Target, bacterial holo-[acyl-carrier-protein] synthase: MIRTGTDIVEVNRVRKIIKSYGNKFLSKIFTKAEIVYCNSQRDPAVHFAGKFSAKESIKKALSKEFRISSLKFNKLSILNDDNGRPYLDTNLFPISNLDISISHTKTHAISVAILSNA

Starting binder, a nanobody (VHH): QVQLVESGGGLVQAGGSLRLSCAASGFTGRITSAGWYRQAPGKEREFVAAINWEEGDTYYADSVKGRFTISRDNAKNTVYLQMNSLKPEDTAVYYCAVRARSYGPGSRGRVYWGQGTQVTVSS

This is the structural model for those sequences.
């Protein structure tokens, strides 16, 4: 069984929302660790957009059986390894194989999530 | 070698209750999360409930929220599922799943599955 999710996010949309709502927006969507990481980057909005896109992709990849309506985005944590590669912190619940990838330009972030039972 | 043993399944009338247990043994690492899944005949396995091991945060499928309660006993490496107000639609084989990290904070850990316990809810 393989399930996929993909999502694309306009960076300027994220930049405008952050300007308008600040930490109210950020704390609803992101963990403290994610906020610290993104704010340490040259263009924080690009990195916030990437992680937000990844969370949307994860939600899409989860089946109806997971019923993620009760799973809030700030309970998902997209961390980065020593090489800067993103990964989902899977301490929330056991998921066999959930892999993510994020890419971006100055204007857009895109992500993919792949859930497999293998 | 890790073993997960489910117990507490059986036959119950609609509206009744059952309590499932899953005892995990043989770990060389730490449990980071645990959960319950179920599979009815002819259907795909579906998520039921999960618990974050350290923080104790719980998560439920919408179909069971308010009726089922997941809990754990850290000392016994055991996860429980209290199932109340059971419906015929809850009839399935219930599987315990545990993610355990064997080494290092950067490790994703490995997911282990129990053999399943049958729950049958008659109308």
């Amino acid at each position: 069984m393989i399930r996929t999710g993909t999502d694309i996010v306009e960076v300027n949309r994220v930049r405008k929302i952050i300007k308008s709502y600040g930490n109210k927006f950020l704390s609803k969507i992101f963990t403290k660790a994610e906020i610290v990481y993104c704010n340490s980057q040259r263009d924080p909005a690009v990195h916030f957009a990437g992680k937000f896109s990844a969370k949307e992709s994860i939600k899409k990849a989860l089946s109806k059986e997971f019923r993620i309506s009760s799973l809030k985005f700030n309970k998902l944590s997209i961390l980065n390894d020593d090489n800067g590669r993103p990964y989902l912190d899977t301490n929330l619940f056991p998921i066999s194989n959930l892999d993510i990838s994020i890419s971006h330009t100055k204007t857009h972030a895109i992500s993919v999530a792949i859930l497999s039972n293998a | 070698q890790v073993q997960l043993v489910e117990s507490g399944g059986g036959l119950v009338q609609a509206g009744g209750s059952l309590r499932l247990s899953c005892a995990a043994s043989g770990f060389t690492g730490r449990i980071t999360s645990a959960g319950w899944y179920r599979q009815a005949p002819g259907k795909e396995r579906e998520f039921v409930a999960a618990i974050n091991w350290e923080e104790g945060d719980t998560y439920y499928a919408d179909s069971v929220k308010g009726r089922f309660t997941i809990s754990r006993d850290n000392a016994k490496n055991t996860v429980y599922l209290q199932m109340n107000s059971l419906k015929p639609e809850d009839t399935a084989v219930y599987y315990c799943a545990v993610r355990a990290r064997s080494y290092g904070p950067g490790s994703r850990g490995r997911v282990y599955w129990g053999q399943g316990t049958q729950v049958t809810v008659s109308s």

The site centered on the target's loop from Thr90 to Ser96, with Phe66 on a helix providing a second hydrophobic surface. In the starting model, the binder's Ser33 and Ala50 lay against target Phe93, Ala97 and Val111 against Pro94, and framework residues Tyr37 and Phe47 against Phe66. Salt bridges joined binder Glu44, Asp57 and Arg108 to target Arg3, Lys75 and Asp99, respectively.

All structures and binding outcomes here came from computation, not from experiment. Each trial was built on and compared with the template, the best design up to that point. Numbering runs sequentially along each chain and follows no antibody scheme.

## Trial 1

D57Y+R99L+R108W was strongly disfavored by the calculation. The binder's Asp57 and Arg108 had formed salt bridges with target Lys75 and Asp99, while its Arg99 had hydrogen-bonded to Thr90 and the Ile95 backbone. The uncharged, greasier replacements could not reproduce that chemistry, and the variant could not be placed reliably. No single mutation could be blamed.

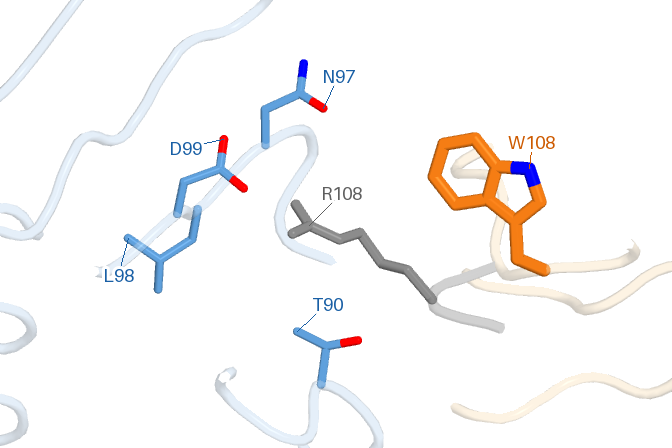
R108W on the template's pose near target Thr90, Asn97, Leu98 and Asp99, with the old side chain gray, the new one orange and target residues blue. Here and below, any dashes link polar atoms that lie close in one sampled model; the text follows the consensus of the predictions, so the two can differ.

## Trial 2

The calculation disfavored N52S. In the binder's CDR2, Asn52 had made a hydrogen bond to the backbone of target Asn91. Serine is shorter and may have fallen short of that partner, although the predicted complex was too uncertain to show this.

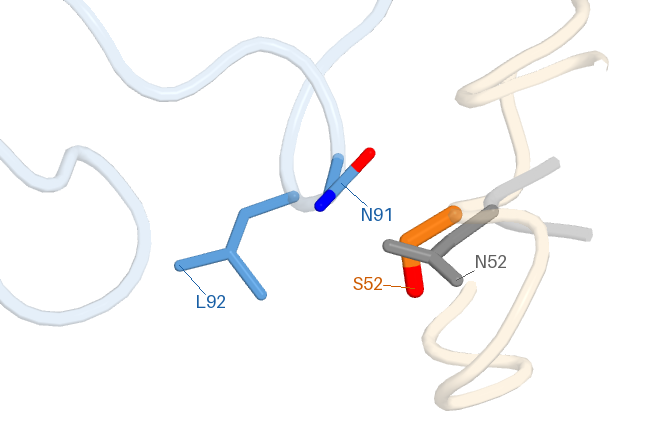
N52S beside target Asn91 and Leu92.

## Trial 3

G35K was heavily disfavored. The binder's Gly35, in CDR1, had only grazed target Pro94, and with lysine no dependable binding mode emerged. A long, charged side chain probably had neither room nor a partner beside this hydrophobic stretch.

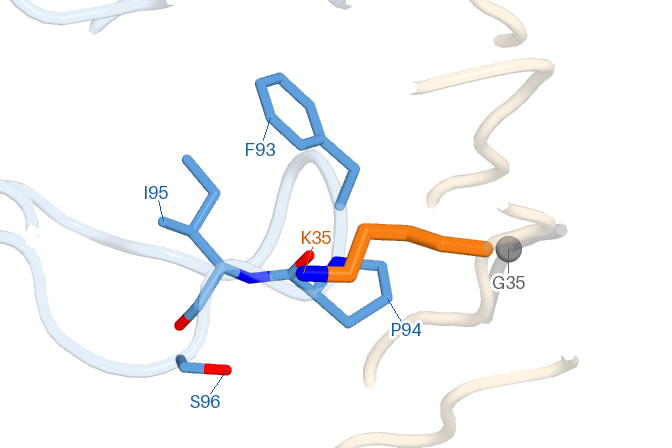
G35K on the template's pose, with target Phe93, Pro94, Ile95 and Ser96.

## Trial 4

The calculation came out strongly against S33R+I51N+D57E+R108K. The binder's Ser33 had rested against target Phe93, and Ile51 had brushed Leu92. The mutations at 57 and 108 kept their charges but altered the reach of side chains that had formed salt bridges. The variant's position was uncertain, with a bulky arginine crowding Phe93 one possible cause among several.

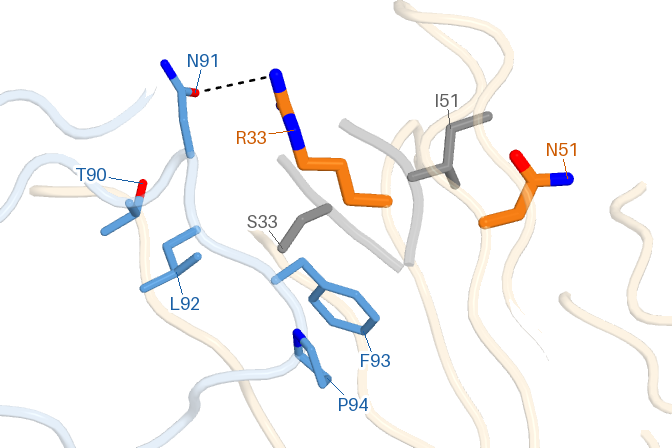
S33R and I51N near the target loop from Thr90 to Pro94.

## Trial 5

G109A was disfavored by a wide margin. Gly109, in the binder's CDR3, had no lasting contact with the target, so contacts did not explain why the variant lacked a reliable placement. Glycine allows backbone angles that alanine resists, which may have mattered in this version of the loop.

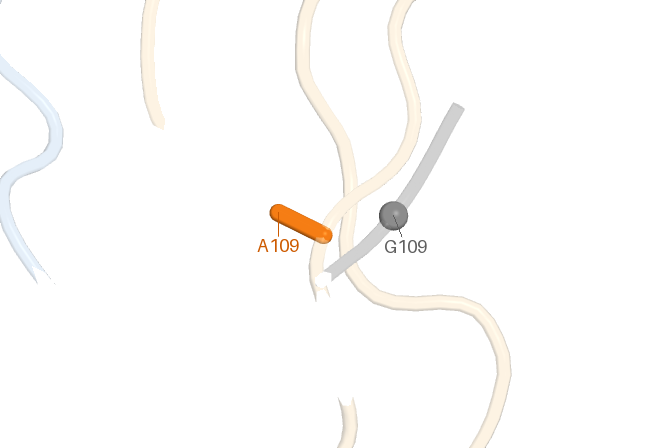
G109A, with no target residue near enough to be drawn.

## Trial 6

R30Y+D57E+G109A+R110Y was strongly disfavored by the calculation and gave no trustworthy complex. Of the binder residues replaced, only Asp57 had steadily engaged the target, through Lys75. The set included G109A, already costly alone on this template, so it revealed little about the other mutations.

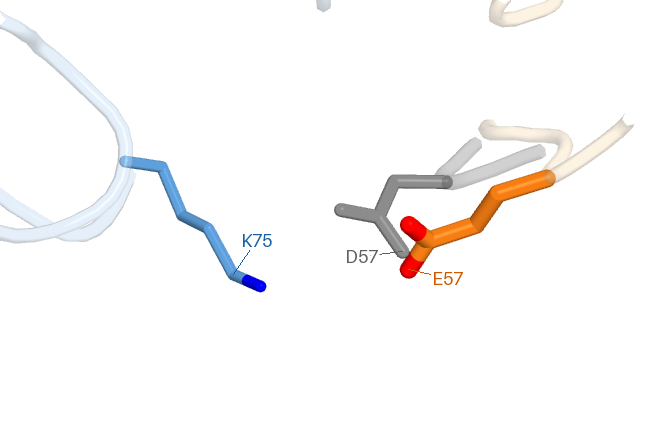
D57E beside target Lys75.

## Trial 7

For A34W, the calculation was sharply unfavorable. The binder's Ala34 had been in marginal contact with target Pro94, and the tryptophan variant found no settled position. The large ring may have disturbed the nanobody's own packing or the surface it presented to Pro94.

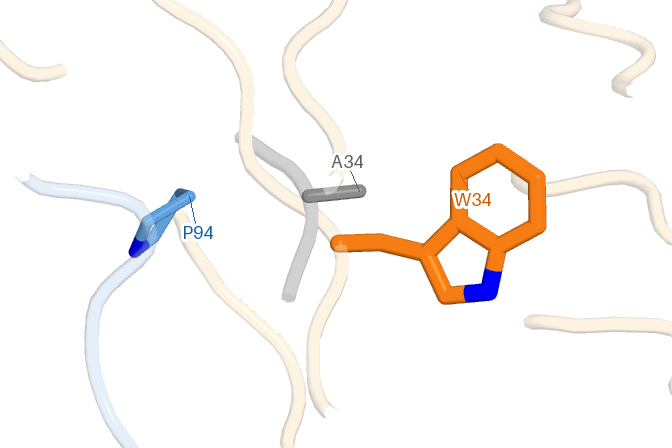
A34W next to target Pro94.

## Trial 8

R99Q was favored by the calculation and became the template. The binder's Arg99, in CDR3, had lain against target Thr90 and Pro94, hydrogen-bonding to Thr90 and the Ile95 backbone. Gln99 kept the Pro94 contact and bonded to the backbone of Thr90. A shorter, neutral side chain that could still form hydrogen bonds apparently suited this loop better.

The binder also shifted on the target. Its Thr32 now met Asn91, Glu44 met Met1, and Phe47 met Glu65. It gave up the salt bridges from Asp57 to Lys75 and from Arg108 to Asp99, along with a hydrogen bond from Asp62 to Ser69, so none of these seemed essential.

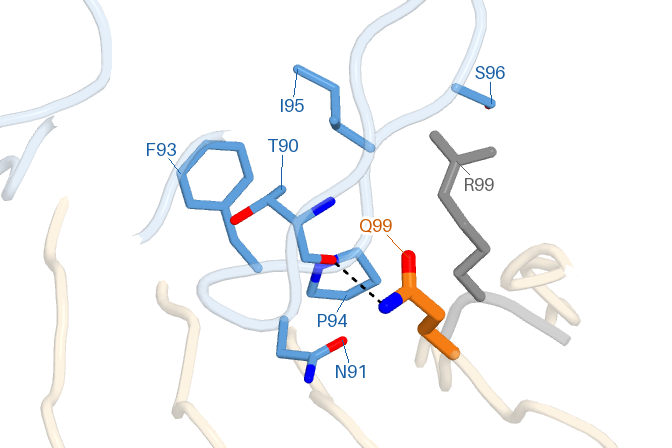
R99Q among target Thr90, Asn91 and Phe93 to Ser96.

## Trial 9

The calculation strongly disfavored S33K+G35L+I51Y+Q99V. The mutations added bulk to the binder facing target Phe93, Pro94 and Leu92, while valine removed the amide through which Gln99 had bound the Thr90 backbone. Crowding or the missing bond could have contributed, but the modelled complex was too doubtful to distinguish them.

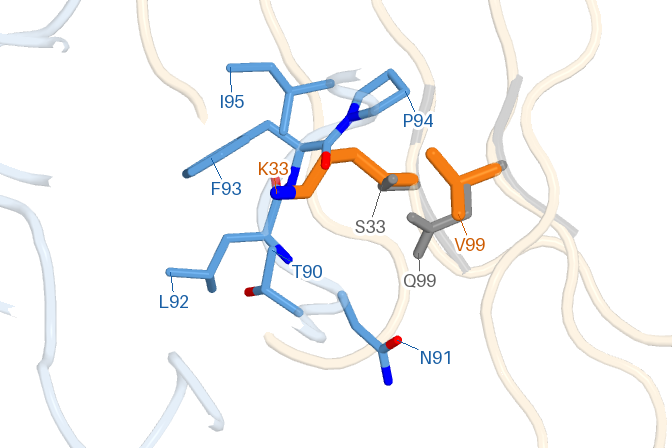
S33K and Q99V on the template's pose, along target Thr90 to Ile95.

## Trial 10

A50I+A97W+Q99I+R108M was also heavily disfavored, with no credible placement. The binder's Ala50 and Ala97 had fitted against target Phe93 and Pro94, and larger side chains may have held the surfaces apart. Isoleucine could not supply Gln99's hydrogen bond, and methionine replaced an arginine that by then lay against target Tyr87. These effects could not be separated.

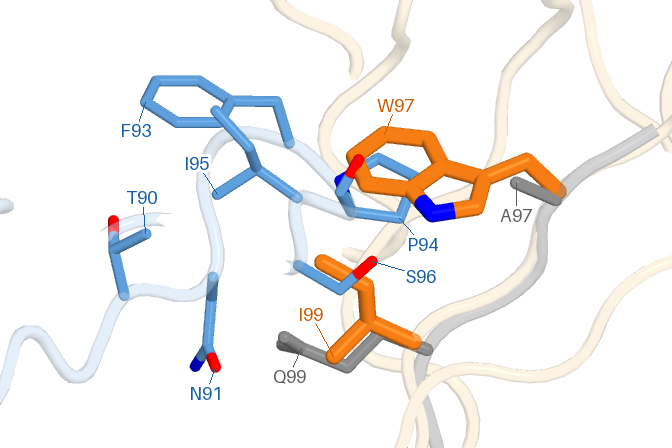
Q99I and A97W on the template's pose, near target Thr90, Phe93 and Pro94.

## Trial 11

R108Y was strongly disfavored by the calculation. The binder's Arg108 had rested on target Tyr87, whereas Tyr108 lay against Leu88. Elsewhere, binder Asp57 regained its salt bridge with Lys75, but Gln99 lost its hydrogen bond to the Thr90 backbone. The rigid ring may have nudged the binder out of register with the central loop, at a cost the salt bridge did not repay.

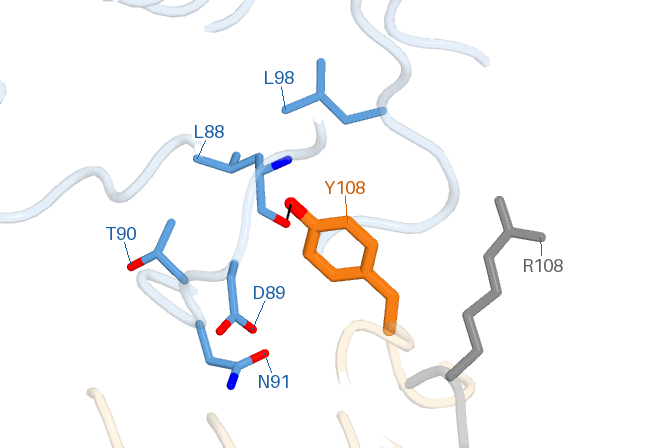
R108Y, with the template laid onto the new pose, near target Leu88, Asp89, Thr90 and Leu98.

## Trial 12

The calculation favored N52S+Y59V+A100I, and all three mutations entered the template. The binder's Ser52 only skimmed target Asn91 and Leu92, without the backbone hydrogen bond that asparagine had made. Val59 kept tyrosine's contact with Phe66 but not with Leu92, and position 100 had no stable target contact before or after.

Elsewhere, binder Ser33 reached Pro94, Val111 reached Ile95, and Phe47 formed a backbone hydrogen bond with Glu65. Smaller CDR2 side chains may have let the binder settle closer, though no mutation could be credited individually. N52S had been disfavored alone on the starting design, so its effect seemed to depend on context.

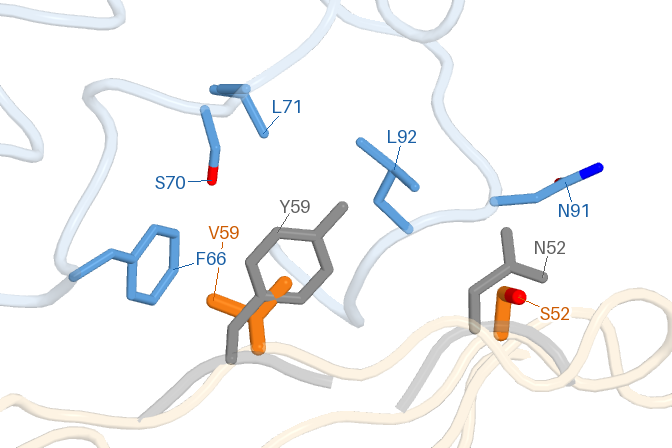
Y59V and N52S with target Phe66, Leu71, Asn91 and Leu92.

## Trial 13

G35Y+V59T+Q99V+V111F was disfavored by a large margin and left the binding mode unresolved. The binder's Val111 had nestled against target Pro94, Ile95 and Ser96, and Gly35 had been just within reach of Pro94, so the aromatic rings may have overfilled this region. The set also put a polar threonine where Val59 had met Phe66 and removed Gln99's hydrogen-bonding group.

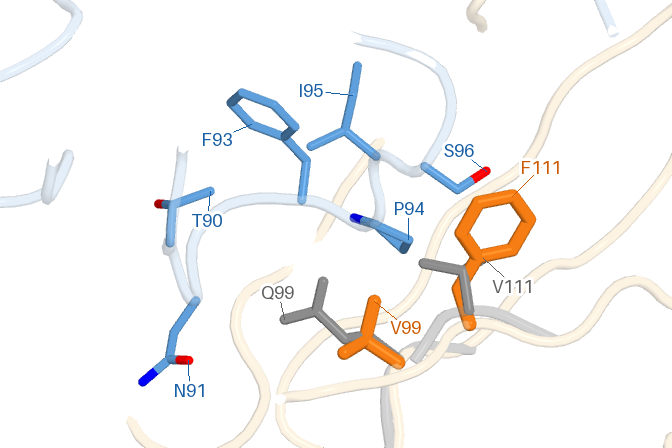
V111F and Q99V on the template's pose, near target Thr90 and Pro94 to Ser96.

## Trial 14

The calculation was essentially indifferent to G104A, and the template stayed as it was. Neither glycine nor alanine at this position in the binder's CDR3 held a contact with the target. A salt bridge appeared between binder Arg108 and target Asp81 without a clear predicted benefit.

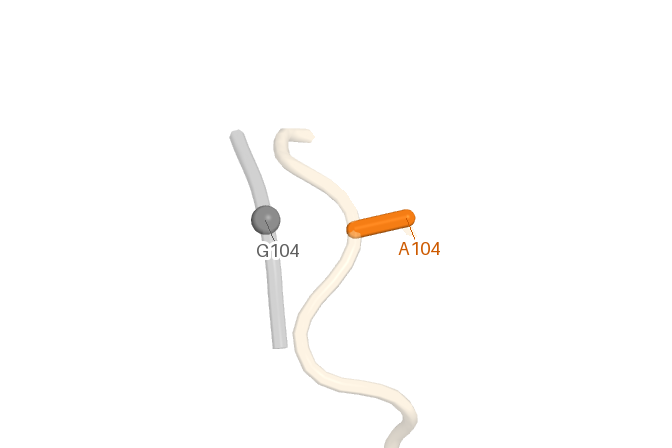
G104A, with no target residue close enough to show.

## Trial 15

T32L+S52L+V59L was strongly disfavored by the calculation. The binder's Thr32 had contacted target Asn91, Ser52 had lightly touched Asn91 and Leu92, and Val59 had met Phe66. With leucine at all three positions, the binder could not be positioned with confidence. Added hydrophobic bulk may have suited polar Asn91 poorly, but the mutations were not tested separately.

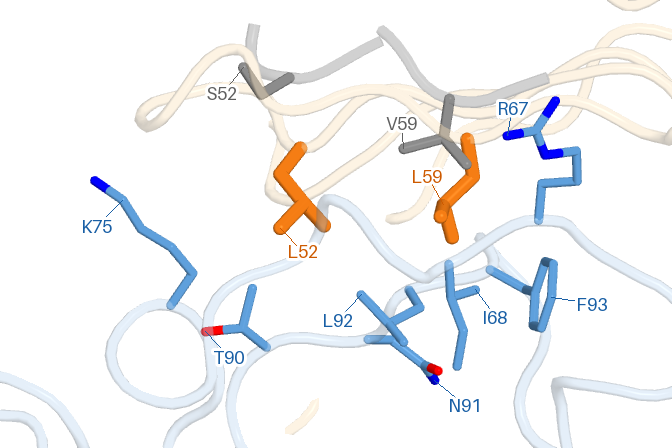
S52L and V59L near target Arg67, Ile68, Lys75, Asn91 and Leu92.

## Trial 16

R101K+S102G+G104A+G109A was favored by the calculation and carried forward. The binder's Lys101 preserved the salt bridge that Arg101 had made with target Asp89, while the other three positions remained without steady target contacts. Binder Tyr37 regained contact with Phe66, and Phe47 lost its contact and backbone hydrogen bond with Glu65.

These changes did not clearly explain the gain, which may have come from an altered CDR3 shape. G109A, strongly disfavored on the starting design, was accommodated in this setting.

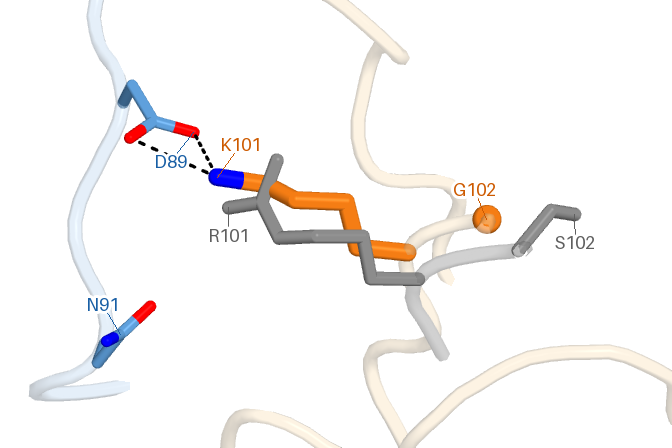
R101K and S102G near target Asp89 and Asn91.

## Final design

The best design came from trial 16 and differed from the start by N52S+Y59V+R99Q+A100I+R101K+S102G+G104A+G109A. The calculation strongly favored it over the starting nanobody and modelled its interface with confidence.

Final sequence: QVQLVESGGGLVQAGGSLRLSCAASGFTGRITSAGWYRQAPGKEREFVAAISWEEGDTVYADSVKGRFTISRDNAKNTVYLQMNSLKPEDTAVYYCAVQIKGYAPGSRARVYWGQGTQVTVSS

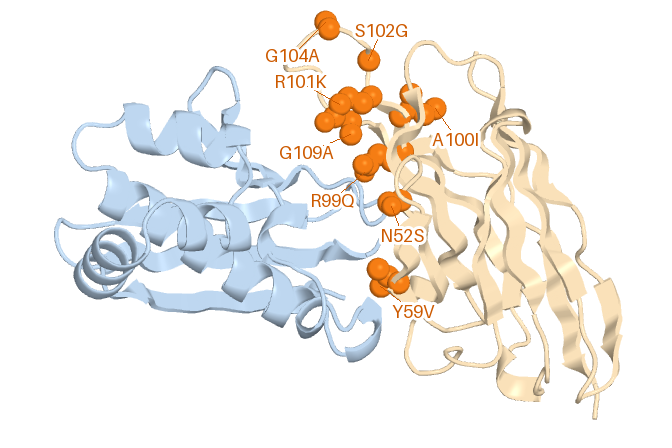
The whole final complex, with the target pale blue, the binder pale orange and the side chains that differ from the start as orange spheres.

## What the target wanted

The predictions favored compact side chains around the target's Phe93 to Ser96 stretch: Ser33 and Ala50 against Phe93, Ala97 against Pro94, and Val111 across Pro94, Ile95 and Ser96. The binder's aromatic Tyr37 and Phe47 covered target Phe66, with Tyr37 also bonding to the Pro94 backbone, and Glu44 lay against Met1.

Along the loop's polar edge, the calculation preferred glutamine at binder position 99, hydrogen-bonding to the Thr90 backbone. The best design also had a positive charge at 101 facing target Asp89, and arginine at 108 against Tyr87. The starting salt bridges to Lys75 and Asp99 appeared dispensable.

The clearest changes to avoid were G35K, A34W and R108Y, each strongly disfavored alone. Larger residues at binder positions 33, 50, 97 and 111, and hydrophobic ones at 99, appeared only in disfavored combinations, so the case against them was weaker. Serine at 52 and alanine at 109 were favored only alongside other mutations on later templates, and the predictions gave no support to using either alone.